Designing a minibinder for an acetolactate synthase regulatory domain

This site poses a mixed chemical problem: a strand offers backbone hydrogen bonds, a neighbouring helix exposes greasy side chains, and charged glutamates border both. The target is an acetolactate synthase 3 regulatory subunit domain protein from Sphingomonadales. All structures and outcomes here are predictions, with no affinity measurements behind them.

Target: MNDKIRIDFAMAEGAVLRVLGLIERRGYRLCAIGMTEHEDGETASMELEIAARDAGRDLAVLDRQIRRLVGIRAVARFPMPMASAA

Starting binder: SNLLPGERQLFRYRPTPENAGAVPIMFELARAEQAETIEEFKREAEEILDRNGLNEVSRRILEDFIMFLVHMRRKAEAQ

Predicted starting complex, target first:
């Protein structure tokens, strides 16, 4: 069962490594990637499909950790968590 | 795939049995981006591709990923 997340970020050296490295360190397998540049040419979105390697991983923990990385503007999870719906 | 006006896709990877071996190499390439210059990164990236015994499909995906990383780096350096 794959989790889908979208990460909006400022395009900067090492941004991809920082996100992918964190995902790997937290015990997720990377399944799919999409990268989109926004109209401003300075920000982008990274859409990832990931799968926990083991039971017991909490996606909310990963979400918080990604948000703390330099240059991260937003993180969204799909399906949308109920507490953030509407 | 729904792009808004002015947006463009920089890179996309979707897994198949044929291309699953590309994912570990994407991590190697992302680490190689730490090179001091874009030219040094490109040289290291080509070496990584050459040594990993890639099929044509995986190599093409990884070449696109390299160009995406170069694009990111150029944007950062233009600041």
């Amino acid at each position: 069962m794959n989790d889908k997340i979208r990460i909006d970020f400022a395009m900067a050296e090492g941004a991809v490594l920082r996100v992918l490295g964190l995902i790997e360190r937290r015990g997720y397998r990377l399944c799919a990637i999409g990268m989109t540049e926004h109209e401003d040419g300075e920000t982008a979105s990274m859409e990832l499909e990931i799968a926990a390697r083991d039971a017991g991983r909490d996606l909310a923990v990963l979400d918080r950790q990604i948000r703390r990385l330099v240059g991260i503007r937003a993180v969204a999870r799909f399906p949308m968590p109920m507490a953030s719906a509407a | 795939s729904n792009l808004l006006p002015g947006e463009r896709q920089l890179f996309r990877y979707r897994p198949t049995p044929e291309n699953a071996g590309a994912v570990p190499i994407m991590f190697e390439l992302a680490r190689a981006e730490q090179a001091e210059t874009i030219e040094e990164f490109k040289r290291e990236a080509e070496e990584i591709l050459d040594r990993n015994g890639l099929n044509e499909v995986s190599r093409r995906i990884l070449e696109d990923f390299i160009m995406f990383l170069v694009h990111m780096r150029r944007k950062a350096e233009a600041q």

The binder's first strand pairs with target I33 to E37, while its first and third helices cover target V16, L17, L20 and M11. Each trial makes substitutions in the current lead, initially the starting binder.

1. Problem: What is the expected effect of E7D+P15L+L69E on binding? Solution: It is expected to diminish binding. In the binder's loops, D7 adds a hydrogen bond to target H38, and L15 trades target A32 for L30 while bonding to C31's backbone. On the third helix, E69 leaves target V16 for E13 and G14. Binder F11, V23 and Q34 also lose packing, so the new polar contacts may not repay the nonpolar losses.

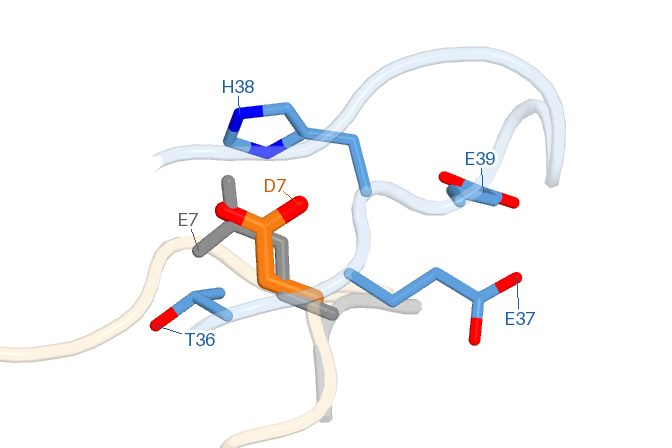
E7D beside target T36, E37, H38 and E39, with the old side chain gray, the new one orange and target residues blue. In every panel, a dashed line is a polar contact in that particular model; some don't hold up in repeat predictions, and the text doesn't count them.

2. Problem: True or false: R8I is predicted to outperform the current lead. Solution: False, the two roughly tie. This binder strand position loses its salt bridge to target E37 but keeps its backbone hydrogen bond there, suggesting that the charge is dispensable.

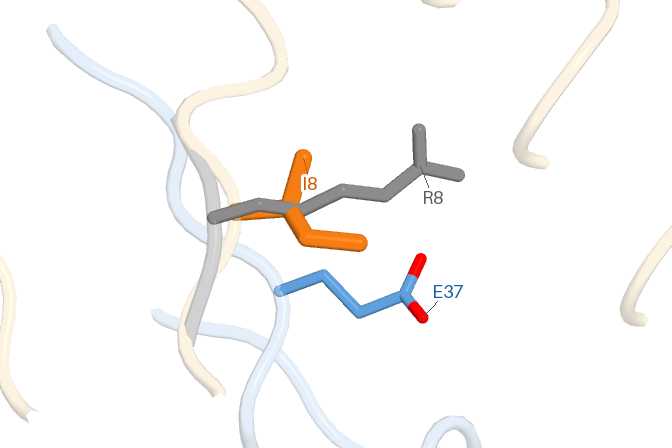
R8I beside target E37.

3. Problem: Is A30L worth synthesizing for tighter binding? Solution: Yes, it is predicted to bind better and becomes the current lead. On the binder's first helix, alanine reaches only target L17, whereas leucine spans V16, L17 and L20. Binder L69 loses target V16, but binder Y13 and M26 gain packing. The larger nonpolar side chain probably fills spare room against the greasy helix.

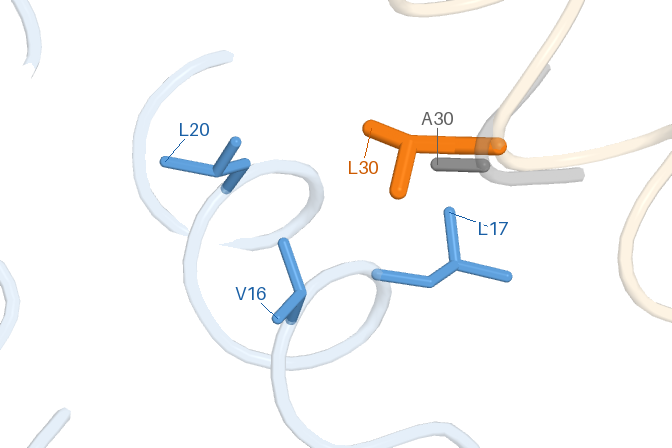
A30L beside target V16, L17 and L20.

4. Problem: Classify predicted binding after E7D+Y13W+H71R as increased, decreased or unchanged. Solution: Greatly decreased. Loop residue D7 again bonds to target H38, strand residue W13 adds packing on target A32, and third-helix R71 replaces a hydrogen bond to target E37 with a salt bridge. However, binder P15 loses target A32, and binder V23 and F27 lose target L30. The bulkier side chains may disturb the fit, though none is tested alone.

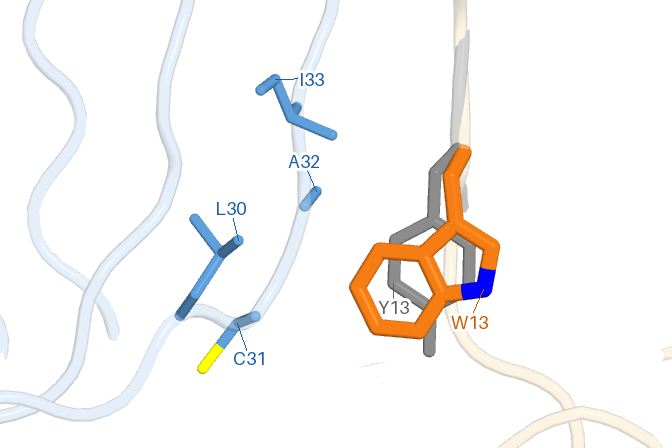
Y13W beside target L30, C31, A32 and I33.

5. Problem: Can Q9V+L10K+K75S be ordered without fear of losing binding? Solution: No, predicted binding drops. In the binder's strand, position 9 still only grazes the target, while K10 keeps its backbone bond to target M35 but loses leucine's packing there. On the third helix, S75 gives up lysine's packing on target M11, salt bridge to E37 and hydrogen bond to G41. Poorer coverage of the methionines is a plausible cause.

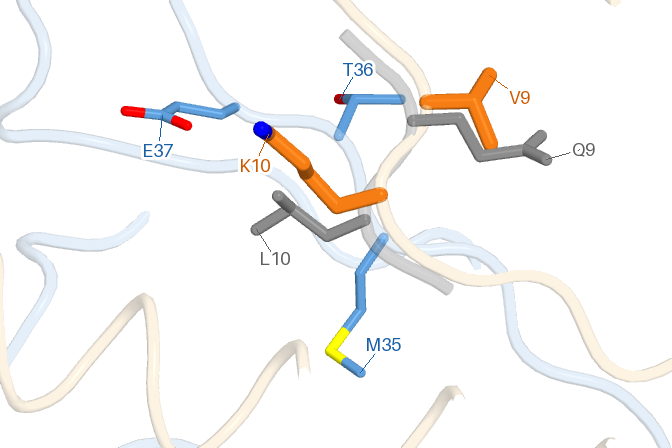
L10K and Q9V beside target M35, T36 and E37.

6. Problem: How is Q9W expected to affect binding? Solution: It should have little effect. Glutamine hardly meets the target strand, whereas tryptophan lies against G34, M35 and T36, and the binder's preceding loop gains polar contacts. The contacts do not explain why no benefit follows.

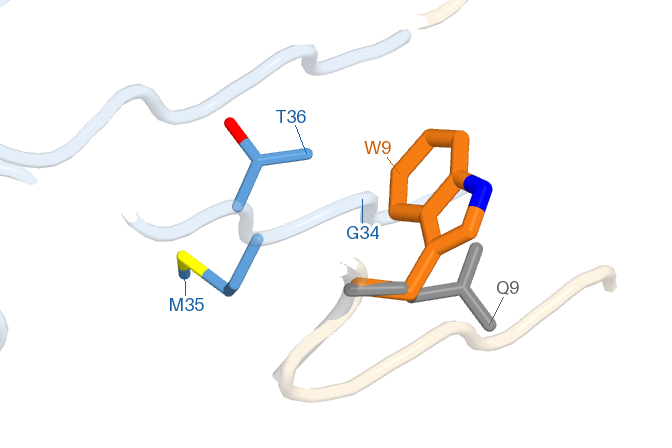
Q9W beside target G34, M35 and T36.

7. Problem: True or false: F68M+M72V+K75R is predicted to outperform the current lead. Solution: True, and it becomes the current lead. All three lie on the binder's third helix. M68 retains target V16 and M35, V72 retains M11 but loses F9, and R75 retains M11 and the E37 salt bridge but loses G41. Binder L69 regains target V16, and binder H71 now packs against target E37, although some packing elsewhere disappears. Slimmer nonpolar residues may seat the helix better, but no single substitution can take the credit.

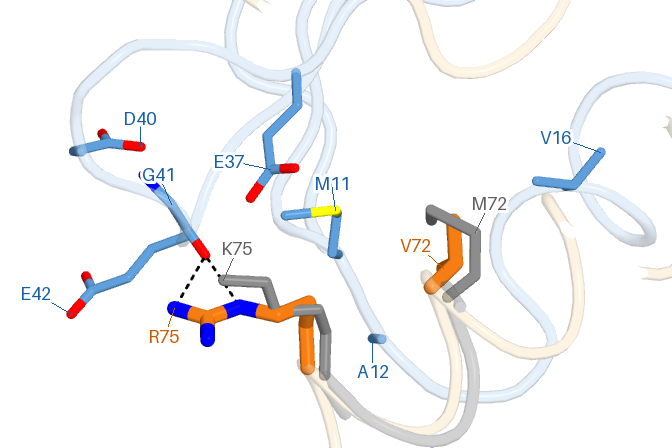
K75R and M72V beside target M11, A12, V16, E37, D40, G41 and E42.

8. Problem: Is L10K+R14M+L69F worth making for tighter binding? Solution: No, it is predicted to bind worse. Strand residue K10 keeps its packing this time and gains a salt bridge to target E37, while binder R8 loses its own. In the loop, M14 rests on target A32, which arginine only brushes, and third-helix F69 touches target V16 as leucine does. These contacts leave the decline unexplained.

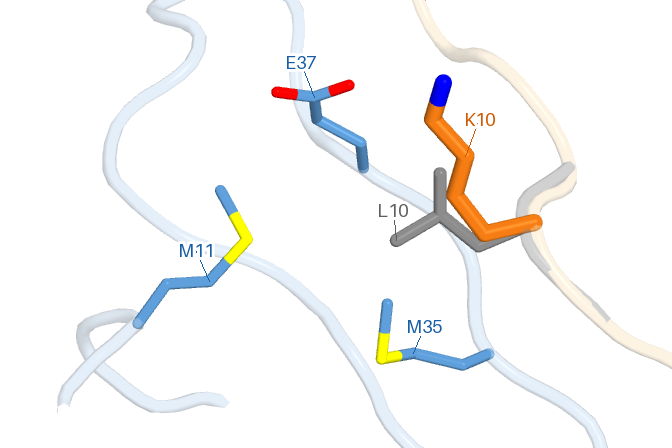
L10K beside target M11, M35 and E37.

9. Problem: Classify predicted binding after P5D+F11M+Y13D as increased, decreased or unchanged. Solution: Sharply decreased, and the variant cannot be placed reliably on the target. In the current lead, loop residue P5 is peripheral, but strand residues F11 and Y13 cover target I33 and A32 and bond to the backbone of M35 and I33. Removing both rings may undo that pairing, especially as aspartate forms strands poorly and would put charge against nonpolar surface.

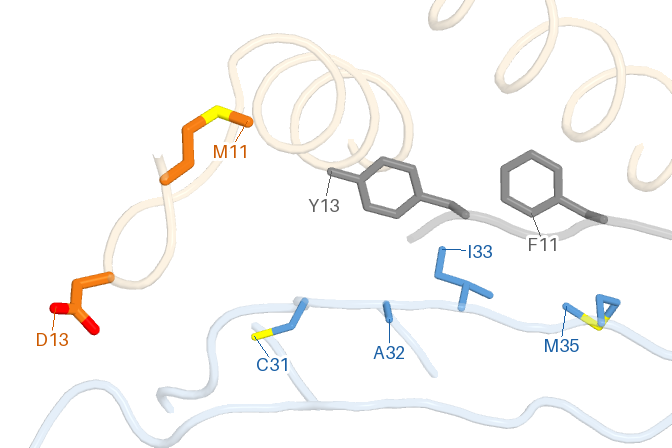
F11M and Y13D, laid onto the earlier design's pose, beside target C31, A32, I33 and M35.

10. Problem: Can L10R be ordered without fear of losing binding? Solution: Yes, predicted binding holds steady. Arginine's long stem preserves this strand position's packing on target M35 and E37, and its tip forms a salt bridge to E37. Binder R8 and R75 lose theirs, so the glutamate seems merely to change partners.

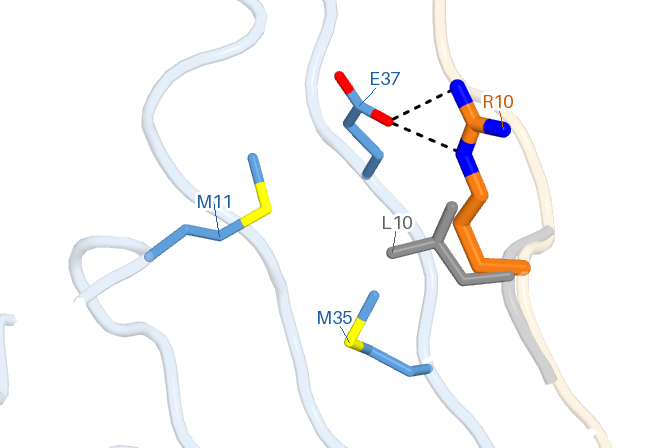
L10R beside target M11, M35 and E37.

11. Problem: What should L3Y+R12Y+H71R do to binding? Solution: The combination is expected to weaken it. Loop residue Y3 loses leucine's hold on target T36, while strand position 12 stays marginal. Third-helix R71 exchanges histidine's hydrogen bond and packing on target E37 for a salt bridge, and binder R8 loses its bridge. As in trial 4, binder P15 and V23 lose packing, which casts suspicion on the shared H71R without isolating it.

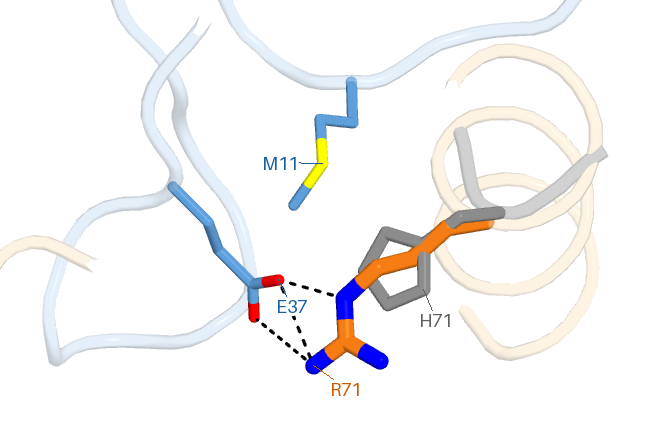
H71R beside target M11 and E37.

12. Problem: True or false: R75S is predicted to outperform the current lead. Solution: False, they come out about level. Serine at this third-helix position still touches target M11 but cannot form the salt bridge to E37. That bridge therefore appears to contribute little in this design.

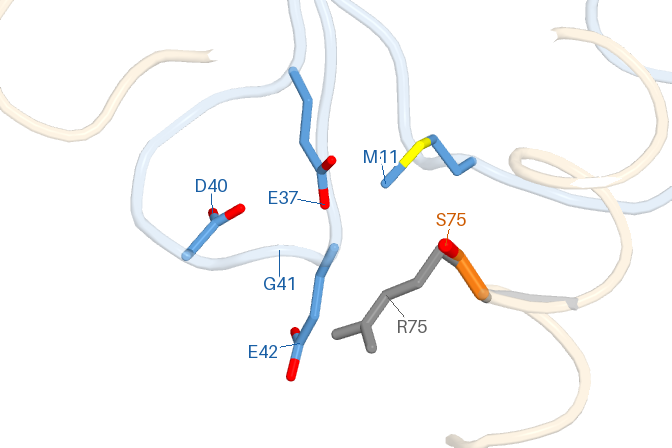
R75S beside target M11, E37, D40, G41 and E42.

13. Problem: Is L30Y worth synthesizing for tighter binding? Solution: No, the prediction is weaker binding. On the binder's first helix, tyrosine keeps target L17 but loses V16 and L20. Binder E33 and F65 gain contacts with the target helix, while binder P15 and Q34 lose packing. With alanine also inferior, the spot seems to suit leucine's intermediate size and branched shape.

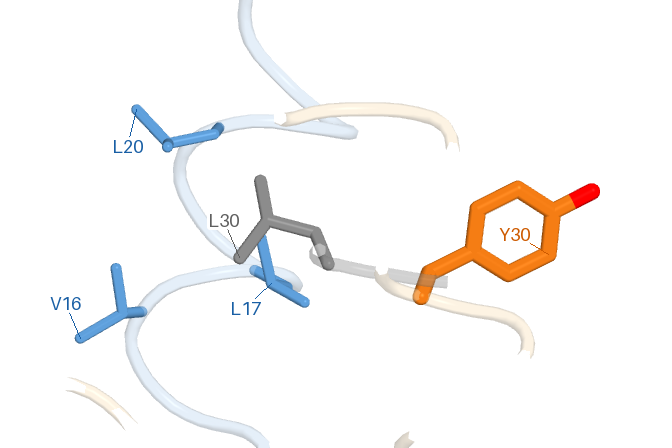
L30Y beside target V16, L17 and L20.

14. Problem: Classify predicted binding after R8H+M68A+A76G as increased, decreased or unchanged. Solution: Essentially unchanged. Strand residue H8 replaces the salt bridge to target E37 with a hydrogen bond and packing. On the third helix, A68 largely withdraws from target V16 and M35, and G76 from A12. Binder L10, F11 and Y13 gain packing along the target strand, which may compensate.

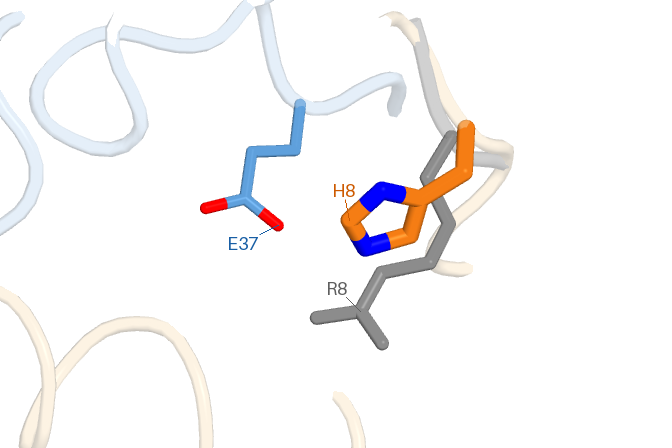
R8H beside target E37.

15. Problem: Can Q9L be ordered without fear of losing binding? Solution: Yes, binding is predicted to stay about the same. Like glutamine, leucine at this strand position only skims target M35 and T36, so its greasiness probably finds little use. Binder R75 loses its salt bridge to target E37 at no evident cost.

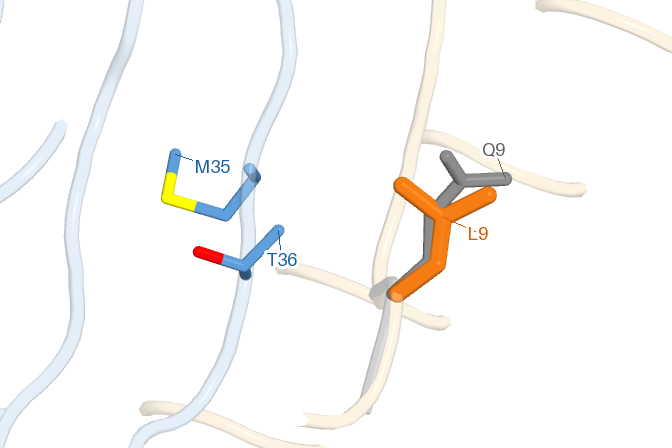
Q9L beside target M35 and T36.

16. Problem: What is the expected effect of R12Q+A76G+Q79K? Solution: No appreciable change is expected. Strand position 12 remains at the fringe of target I33 and G34, third-helix G76 loosens contact with target A12, and terminal K79 stays barely within reach of target E42. Binder Y13 gains target I33, while binder R75 loses its salt bridge. The substituted positions seem too peripheral to matter much.

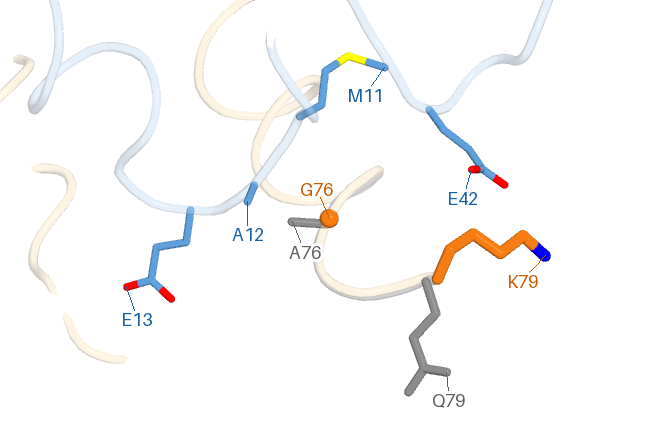
A76G and Q79K beside target M11, A12, E13 and E42.

The best design is the lead from trial 7, carrying A30L+F68M+M72V+K75R. It is predicted to bind far better than the starting binder, with a confidently modelled interface.

Final binder: SNLLPGERQLFRYRPTPENAGAVPIMFELLRAEQAETIEEFKREAEEILDRNGLNEVSRRILEDFIMMLVHVRRRAEAQ

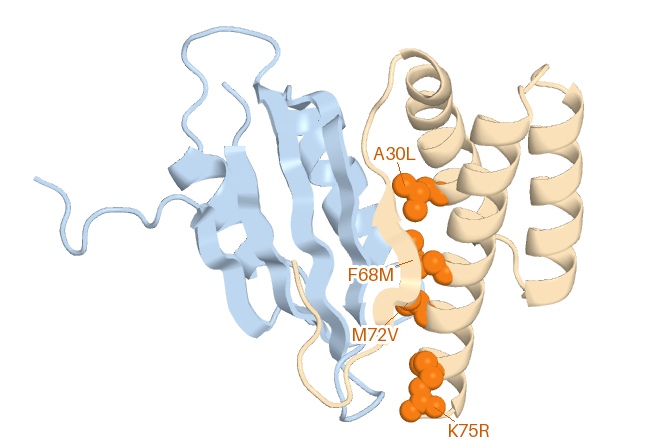
The final complex, with the target pale blue, the binder pale orange and side chains that differ from the start as orange spheres.

The predictions favor backbone pairing reinforced by well-fitted nonpolar side chains. Binder positions 8, 10, 11 and 13 pair with target E37, M35 and I33, with F11 and Y13 covering the strand and P15 resting on target C31 and A32. Position 10 accepts leucine or arginine, although both combinations containing lysine there fare worse. The clearest preference is leucine at binder position 30, against target V16, L17 and L20, with binder V23 and F27 extending the packing to target L30. On the third helix, the favored set is M68, V72 and R75, alongside L69 and H71, covering target V16, M35, M11 and E37.

Binder positions 8, 9 and 75 tolerate varied side chains, and added salt bridges to target E37 bring no predicted gain. The predictions argue against tyrosine at binder position 30 and, from combined substitutions only, against removing both strand rings, replacing L69 or putting arginine at position 71.